# Mutating a nanobody against a Falsigemmobacter DUF3168 domain-containing protein

Target: MSYQAGAALQAGVYGCLTAWPGLEDVLIADALPAGAAPETWVLIGAEEVRDASDVSGAGAEHRLELSVLSRAAGFHTPKTIAGEIAEALGAGGLSVAGHRVCGVWFHRARASRQQGGALRRIDLTFRVRLDPVTA

Starting nanobody, numbered sequentially along the chain: QVQLQESGGGLVQPGGSLRLSCAASGRVGRILAMSWFRQAPGKEREFVAVAERYGGSAFYADSVQGRFTVSRDDAKNTVYLQMNSLKPEDTAVYYCAIIVRRPGYRYSEYWGQGTQVTVSS

Folding the sequences together gives this model.
């Protein structure tokens, strides 16, 4: 599976999440802008691609990582946003240029604290099966 | 284009109060965050407060918690900073910054020119 699928997947994820009503006011980025100091935000993390080309075709399974980071006093806000992410991706709205989205599966959520407890983090992992659109 | 204009700075005695305003004009769009930063002479610029669109949240640097209040008026694209119980350590140029969502999965960051706050006897 090609390097092009990874870039297209990231763009599709941005589009899907930023269009979702429960996330439209949430900052979603691959890096926090220098002038941004939001209380809660979403990072789109690195993606790992496994070639799933086999008897079923030339597709690949992508491991998509997203993180919700929050300075809020508890996990309510970041858990709410994590839930909205899972809803948005599971609702069938993910569109990836040049590919057919065969499935999106939630894999794992893991909560943790960073920076001496000042920063709460929820890491979400999804599996995404993409097949290229054949000519 | 977006322009930010801060106002409300000045000279005040310790223990006094000031209210800063910052208005965004132009084709602003959806402002996700409106923030205040400050820079004292010889120091790095530091975060002061942010008013977020999501949930109507406000967040503050520890050094100003309980003394400063940030608020936003989305109809006027304006953020305010009410500064109470001012100390000489609060002397700085105060900058407004906003984060605006743009088409194509990007965000634009805009900064004001700054307004001077001086806390002195």
């Amino acid at each position: 599976m090609s390097y092009q699928a990874g870039a297209a997947l990231q763009a599709g994820v941005y589009g899907c999440l930023t269009a979702w009503p429960g996330l439209e006011d949430v900052l979603i980025a691959d890096a926090l802008p220098a002038g941004a100091a939001p209380e809660t935000w979403v990072l789109i993390g690195a993606e790992e691609v496994r070639d799933a080309s086999d008897v079923s075709g030339a597709g690949a399974e992508h491991r998509l990582e997203l993180s919700v980071l929050s300075r809020a006093a508890g996990f309510h806000t970041p858990k709410t946003i994590a839930g909205e992410i899972a809803e948005a991706l599971g609702a069938g709205g993910l569109s990836v240029a040049g590919h057919r989205v065969c499935g999106v599966w939630f894999h794992r959520a893991r909560a943790s604290r960073q920076q001496g407890g000042a920063l709460r983090r929820i890491d979400l992992t999804f599996r995404v099966r993409l097949d290229p659109v054949t000519a | 284009q977006v322009q930010l204009q801060e106002s409300g700075g000045g000279l005040v005695q310790p223990g006094g109060s000031l209210r800063l305003s910052c208005a965004a004009s132009g084709r602003v769009g959806r402002i996700l965050a409106m923030s205040w930063f400050r820079q004292a002479p010889g120091k790095e610029r530091e975060f002061v407060a942010v008013a977020e669109r999501y949930g109507g949240s406000a967040f503050y640097a520890d050094s100003v918690q309980g003394r400063f209040t940030v608020s936003r008026d989305d109809a006027k694209n304006t953020v305010y900073l009410q500064m109470n119980s001012l100390k000489p350590e609060d002397t700085a140029v105060y900058y407004c910054a906003i984060i605006v969502r743009r088409p194509g999965y990007r965000y634009s960051e805009y900064w004001g020119q700054g307004t001077q706050v001086t806390v002195s006897s």

Every structure and binding effect here is computed, not measured.

## Ile99 to Lys, Tyr105 to Gln

The starting nanobody is the first baseline. In its CDR3, Ile99 rests on target Pro33 and Ala36, and Tyr105 on Ala11, Tyr14 and Gly15. With Lys and Gln there, computed binding goes down sharply. No reliable pose emerges, perhaps because polar side chains suit these largely nonpolar surfaces poorly. The baseline stays.

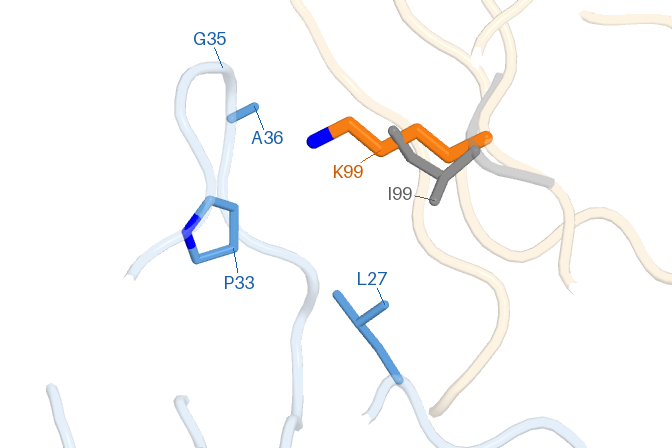
Ile99 to Lys near target Pro33 and Ala36, with the old side chain gray, the new one orange and the target blue. Dashes in these pictures mark polar contacts in a single prediction; a bond that most other predictions lack is treated as absent in the text.

## Ser35 to Asp, Glu52 to Ile

Ser35 in CDR1 has no lasting target contact. Glu52 in CDR2 touches target Pro38 and hydrogen-bonds to the backbone of Glu39, despite their shared negative charge. The candidate comes out far behind in the prediction and is dropped. Its placement is uncertain: Ile cannot keep the side-chain hydrogen bond, and Asp may be unwelcome too.

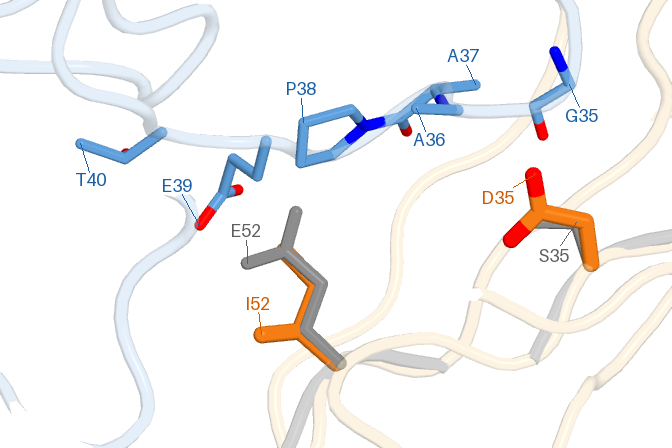
Ser35 to Asp and Glu52 to Ile, with target Ala37 through Thr40.

## Arg30 to Asn, Tyr107 to Thr

Arg30 in CDR1 forms salt bridges with target Glu24 and Asp25. Tyr107 in CDR3 covers target Leu27 and Ile28, hydrogen-bonding to the latter's backbone. A large predicted loss rules this pair out. The complex is poorly defined, plausibly because Asn lacks the charge and Thr the reach of the originals.

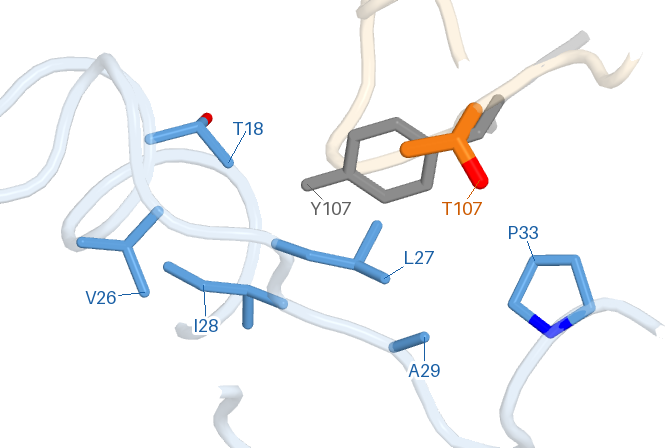
Tyr107 to Thr beside target Leu27 and Ile28.

## Tyr105 to Trp, Tyr107 to Lys

These CDR3 tyrosines lie against target Tyr14 and the Leu27–Ile28 stretch, respectively. Replacing both is expected to hurt badly, so both stay. Without a dependable pose, either the bulk of Trp or the charge of Lys on a hydrophobic patch could be responsible.

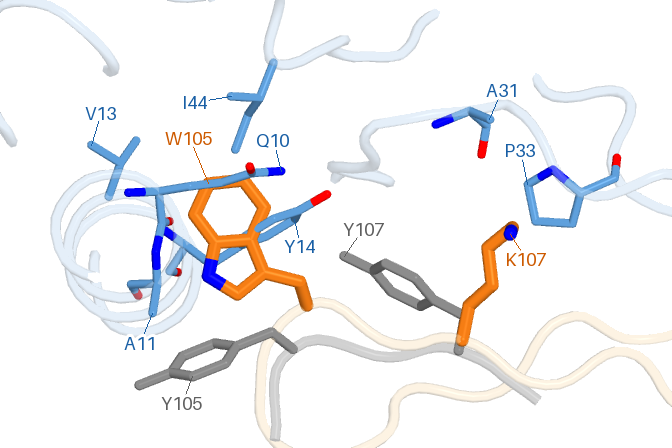
Tyr105 to Trp and Tyr107 to Lys, with target Gln10, Tyr14 and Pro33.

## Glu52 to Tyr

Here only Glu52, the neighbor of target Pro38 and Glu39, changes. Computed binding falls steeply, and the mutation is discarded. The nanobody finds no settled position. Tyr removes the charge repulsion, but its ring probably fits poorly so near the target backbone.

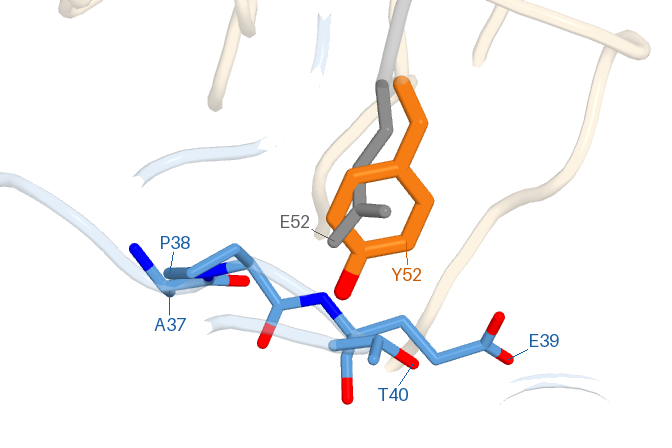
Glu52 to Tyr beside target Pro38 and Glu39.

## Leu32 to Ala, Ser35 to Leu

In CDR1, Leu32 leans on target Asp25 and Leu27, while Ser35 has no steady partner. The baseline holds, as this candidate finishes far behind in the prediction. No trustworthy pose results. Ala may leave a gap, or Leu35 may crowd the nanobody's own structure.

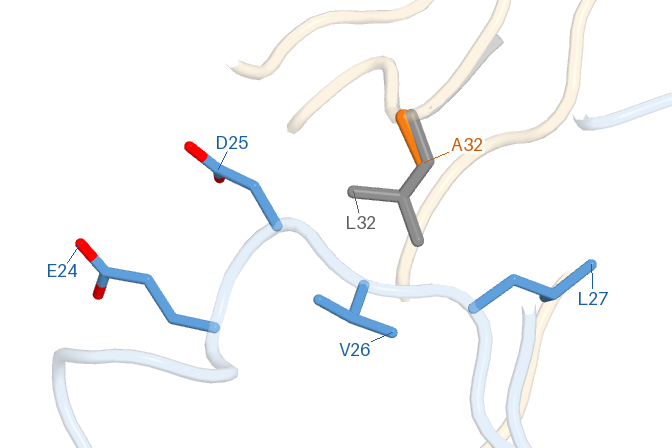
Leu32 to Ala near target Asp25 and Leu27.

## Arg30 to Tyr, Ser57 to Thr

Arg30 pairs with the target's acidic Glu24 and Asp25, and Ser57 in CDR2 hydrogen-bonds to Glu39. The predicted loss is large, and neither mutation is kept. The binding mode is unclear. Since Thr retains a hydroxyl, the missing positive charge is the likelier cause, though it is not isolated.

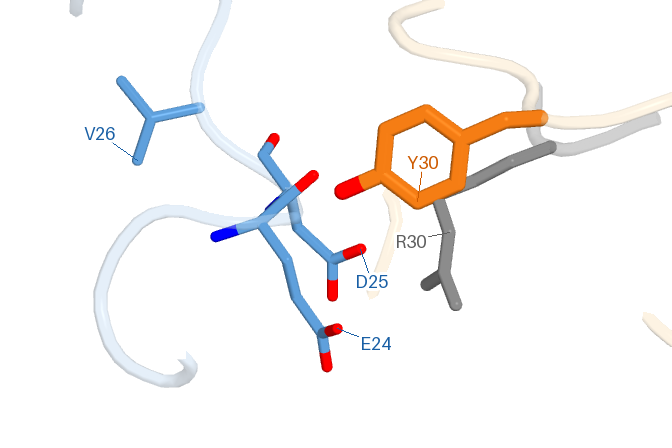
Arg30 to Tyr beside target Glu24 and Asp25.

## Tyr54 to Ser, Ala58 to Pro

In CDR2, Tyr54 spans the target's loop residues Asp25 and Val26 and its helical Ile81, while Ala58 grazes Glu39. This pair is expected to hurt severely and is set aside. The pose becomes unreliable: Ser gives up the ring, and Pro may distort the backbone.

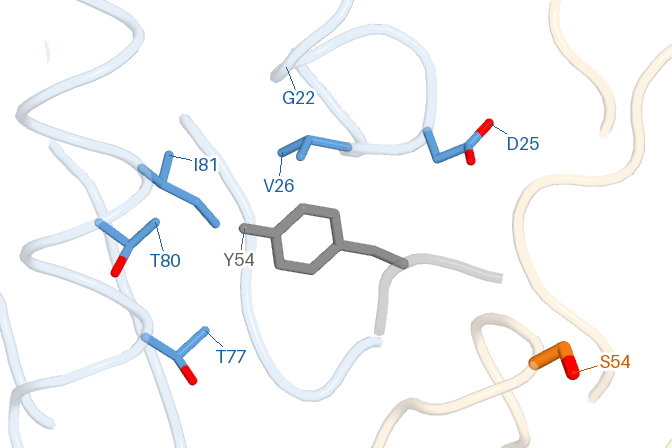
Tyr54 to Ser with target Asp25, Val26 and Ile81.

## Glu52 to Gln, Arg102 to Lys

Glu52 still sits close to the like-charged target Glu39, and Arg102 in CDR3 makes no regular contact. The candidate comes out ahead in the prediction and becomes the baseline.

Gln52 hydrogen-bonds to the backbone of target Glu39 and Thr40 and to the Glu39 side chain. Lys102 only brushes target Tyr14. An amide of Glu's size can donate hydrogen bonds without repulsion, making Gln the probable contributor, although it is not tested alone.

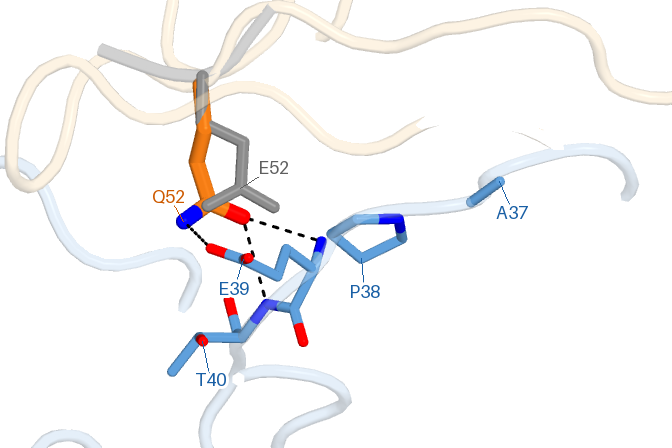
Glu52 to Gln with target Glu39 and Thr40.

## Ala58 to Thr, Lys102 to Phe

Ala58 and Lys102 skim target Glu39 and Tyr14, respectively. Computed binding is essentially unchanged, so the baseline stands. Thr58 remains marginal and Phe102 finds no stable partner, suggesting both positions are peripheral. A new backbone hydrogen bond from nanobody Tyr105 to target Tyr14 brings no evident benefit.

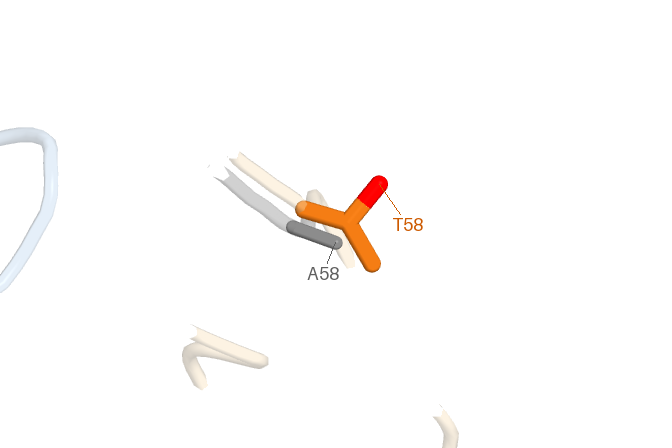
Ala58 to Thr, with no target residue close enough to draw.

## Tyr54 to His

Tyr54 contacts target Asp25, Val26 and Ile81. With His in its place, computed binding goes down a long way, and Tyr is retained. No convincing pose is found. This single mutation suggests that a smaller, more polar ring cannot cover the hydrophobic Val26 and Ile81 adequately.

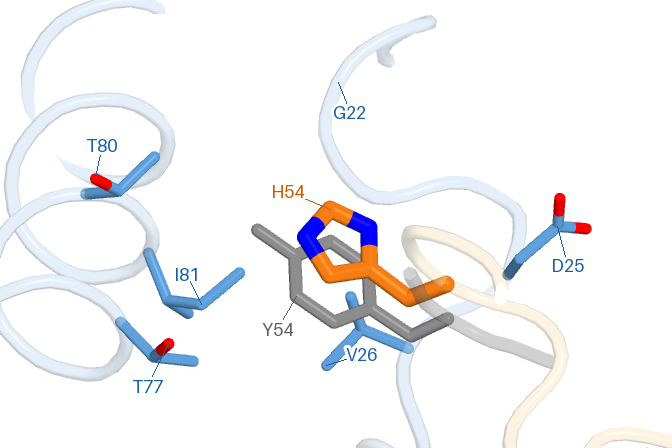
Tyr54 to His near target Asp25, Val26 and Ile81.

## Gln52 to Tyr, Phe59 to Tyr

Gln52 hydrogen-bonds to target Glu39 and Thr40, and Phe59 in CDR2 lies against Glu39 and Arg71. A heavy predicted loss leaves the baseline in place. The pose is again doubtful. Tyr52 already fared badly alone, so little can be inferred about Tyr59.

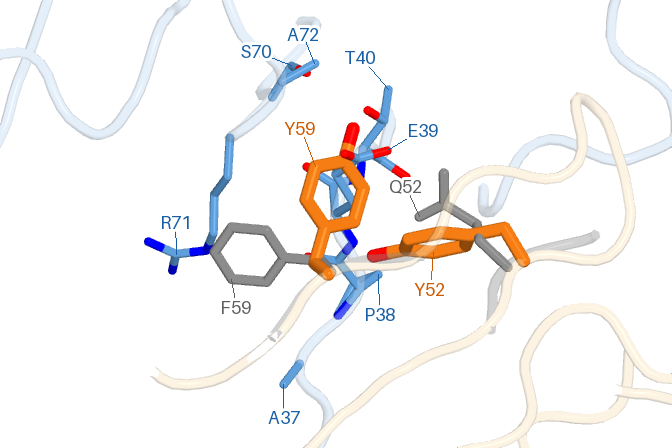
Gln52 to Tyr and Phe59 to Tyr, with target Glu39, Thr40 and Arg71.

## Tyr54 to Ser, Lys102 to Phe

Tyr54 bridges target Val26 and Ile81, whereas Lys102 hardly reaches Tyr14. The candidate lands far behind in the prediction and is not adopted. It has no well-defined pose. Phe102 was tolerated earlier, which points to the lost Tyr54 ring.

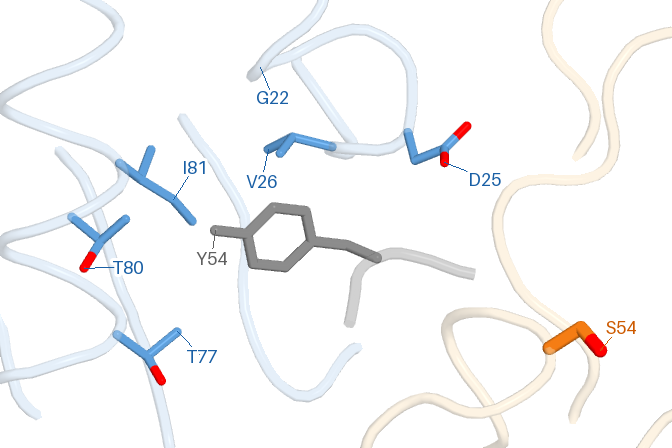
Tyr54 to Ser facing target Val26 and Ile81.

## Gly56 to Asn, Arg106 to Asn

Gly56 in CDR2 has no consistent contact, while Arg106 in CDR3 forms a salt bridge with target Asp30 in this baseline. The two asparagines give a predicted gain and are carried forward.

Asn56 still has no partner, and Asn106 only grazes target Tyr14. However, nanobody Gly104 gains a backbone hydrogen bond to Tyr14, and Tyr105 now meets target Asp30. CDR3 may seat better despite the lost salt bridge, but neither mutation can be credited separately.

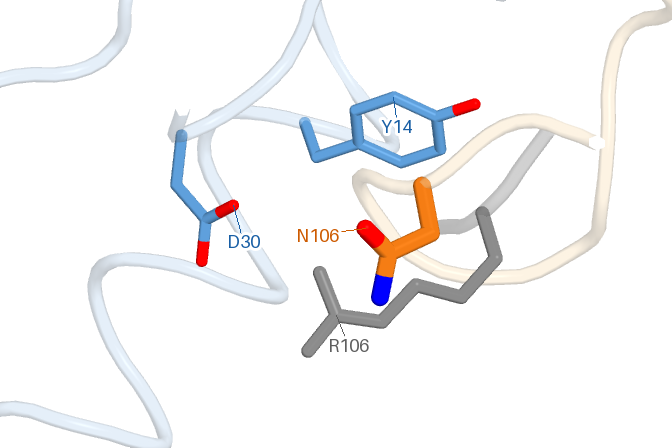
Arg106 to Asn with target Tyr14 and Asp30.

## Ala33 to Leu

Ala33 in CDR1 only just reaches target Pro38. Computed binding goes up with Leu, which joins the baseline.

Leu33 nestles against target Ala36 and Pro38, probably filling spare room beside this nonpolar loop. Nanobody Phe47 picks up target Ala37, and Tyr107 regains its contact and backbone hydrogen bond with Ile28. In exchange, nanobody Phe37 loses target Ala36, Ile99 loses Leu27, and Gln52 loses its hydrogen bond to the Glu39 side chain.

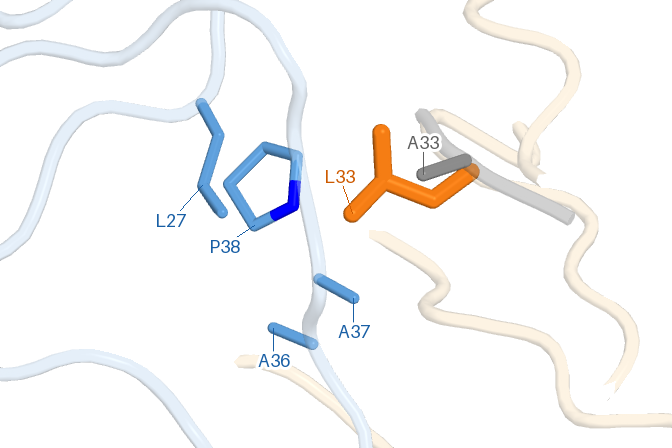
Ala33 to Leu beside target Ala36 and Pro38.

## Arg30 to Gly, Leu33 to Phe

Arg30 touches target Glu24 and forms a salt bridge with Asp25, while Leu33 sits on Ala36 and Pro38. Together the mutations are expected to hurt greatly, and the baseline is kept. No firm pose remains. Gly forfeits the salt bridge, and Phe may overfill the space Leu occupies.

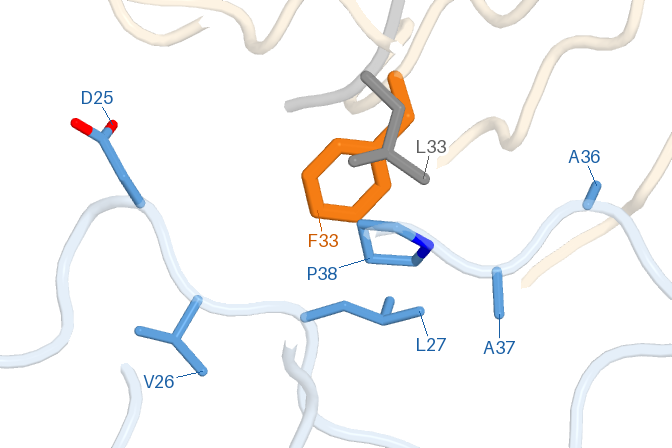
Leu33 to Phe near target Leu27, Ala36 and Pro38.

## Gly29 to Arg

Gly29 in CDR1 makes no sustained target contact. The prediction is about level with the baseline, so Gly stays. Arg29 also finds no partner, suggesting that extra positive charge adds little unless it reaches an acidic residue.

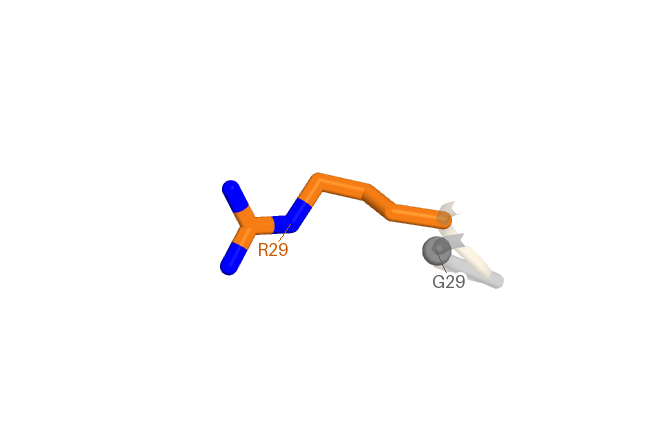
Gly29 to Arg, with no target residue near enough to show.

## What the predictions favor

The best design combines Ala33 to Leu, Glu52 to Gln, Gly56 to Asn, Arg102 to Lys and Arg106 to Asn. It comes out far ahead of the start in the prediction, with a confidently modelled interface.

Final nanobody: QVQLQESGGGLVQPGGSLRLSCAASGRVGRILLMSWFRQAPGKEREFVAVAQRYGNSAFYADSVQGRFTVSRDDAKNTVYLQMNSLKPEDTAVYYCAIIVRKPGYNYSEYWGQGTQVTVSS

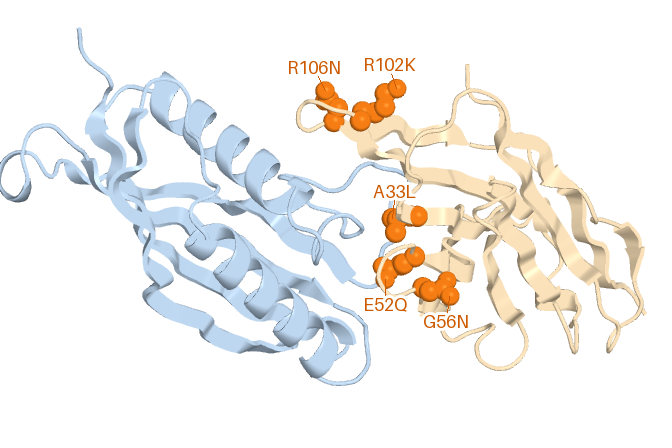
The final complex, target pale blue and nanobody pale orange, with mutated side chains as orange spheres.

The predictions favor nonpolar coverage of the target's loops: nanobody Leu32 and Tyr107 on Leu27, and Leu33, Phe47 and Ile99 along Pro33 through Pro38. Tyr54 covers target Val26 and Ile81, and Tyr105 lies against helical Tyr14. The single mutations support Leu over Ala at 33 and Tyr over His at 54.

Around these, the target's Asp25 is matched by positive Arg30 and Arg53, and its Glu39 by neutral hydrogen-bond donors, Gln52 and Ser57. Nanobody positions 29, 58 and 102 appear to tolerate some change.

The predictions argue against Tyr at 52 and smaller side chains at 54. Less directly, because the mutations came in pairs, they discourage a negative charge at 52, removing Arg30, and putting Lys on the hydrophobic contacts at 99 or 107.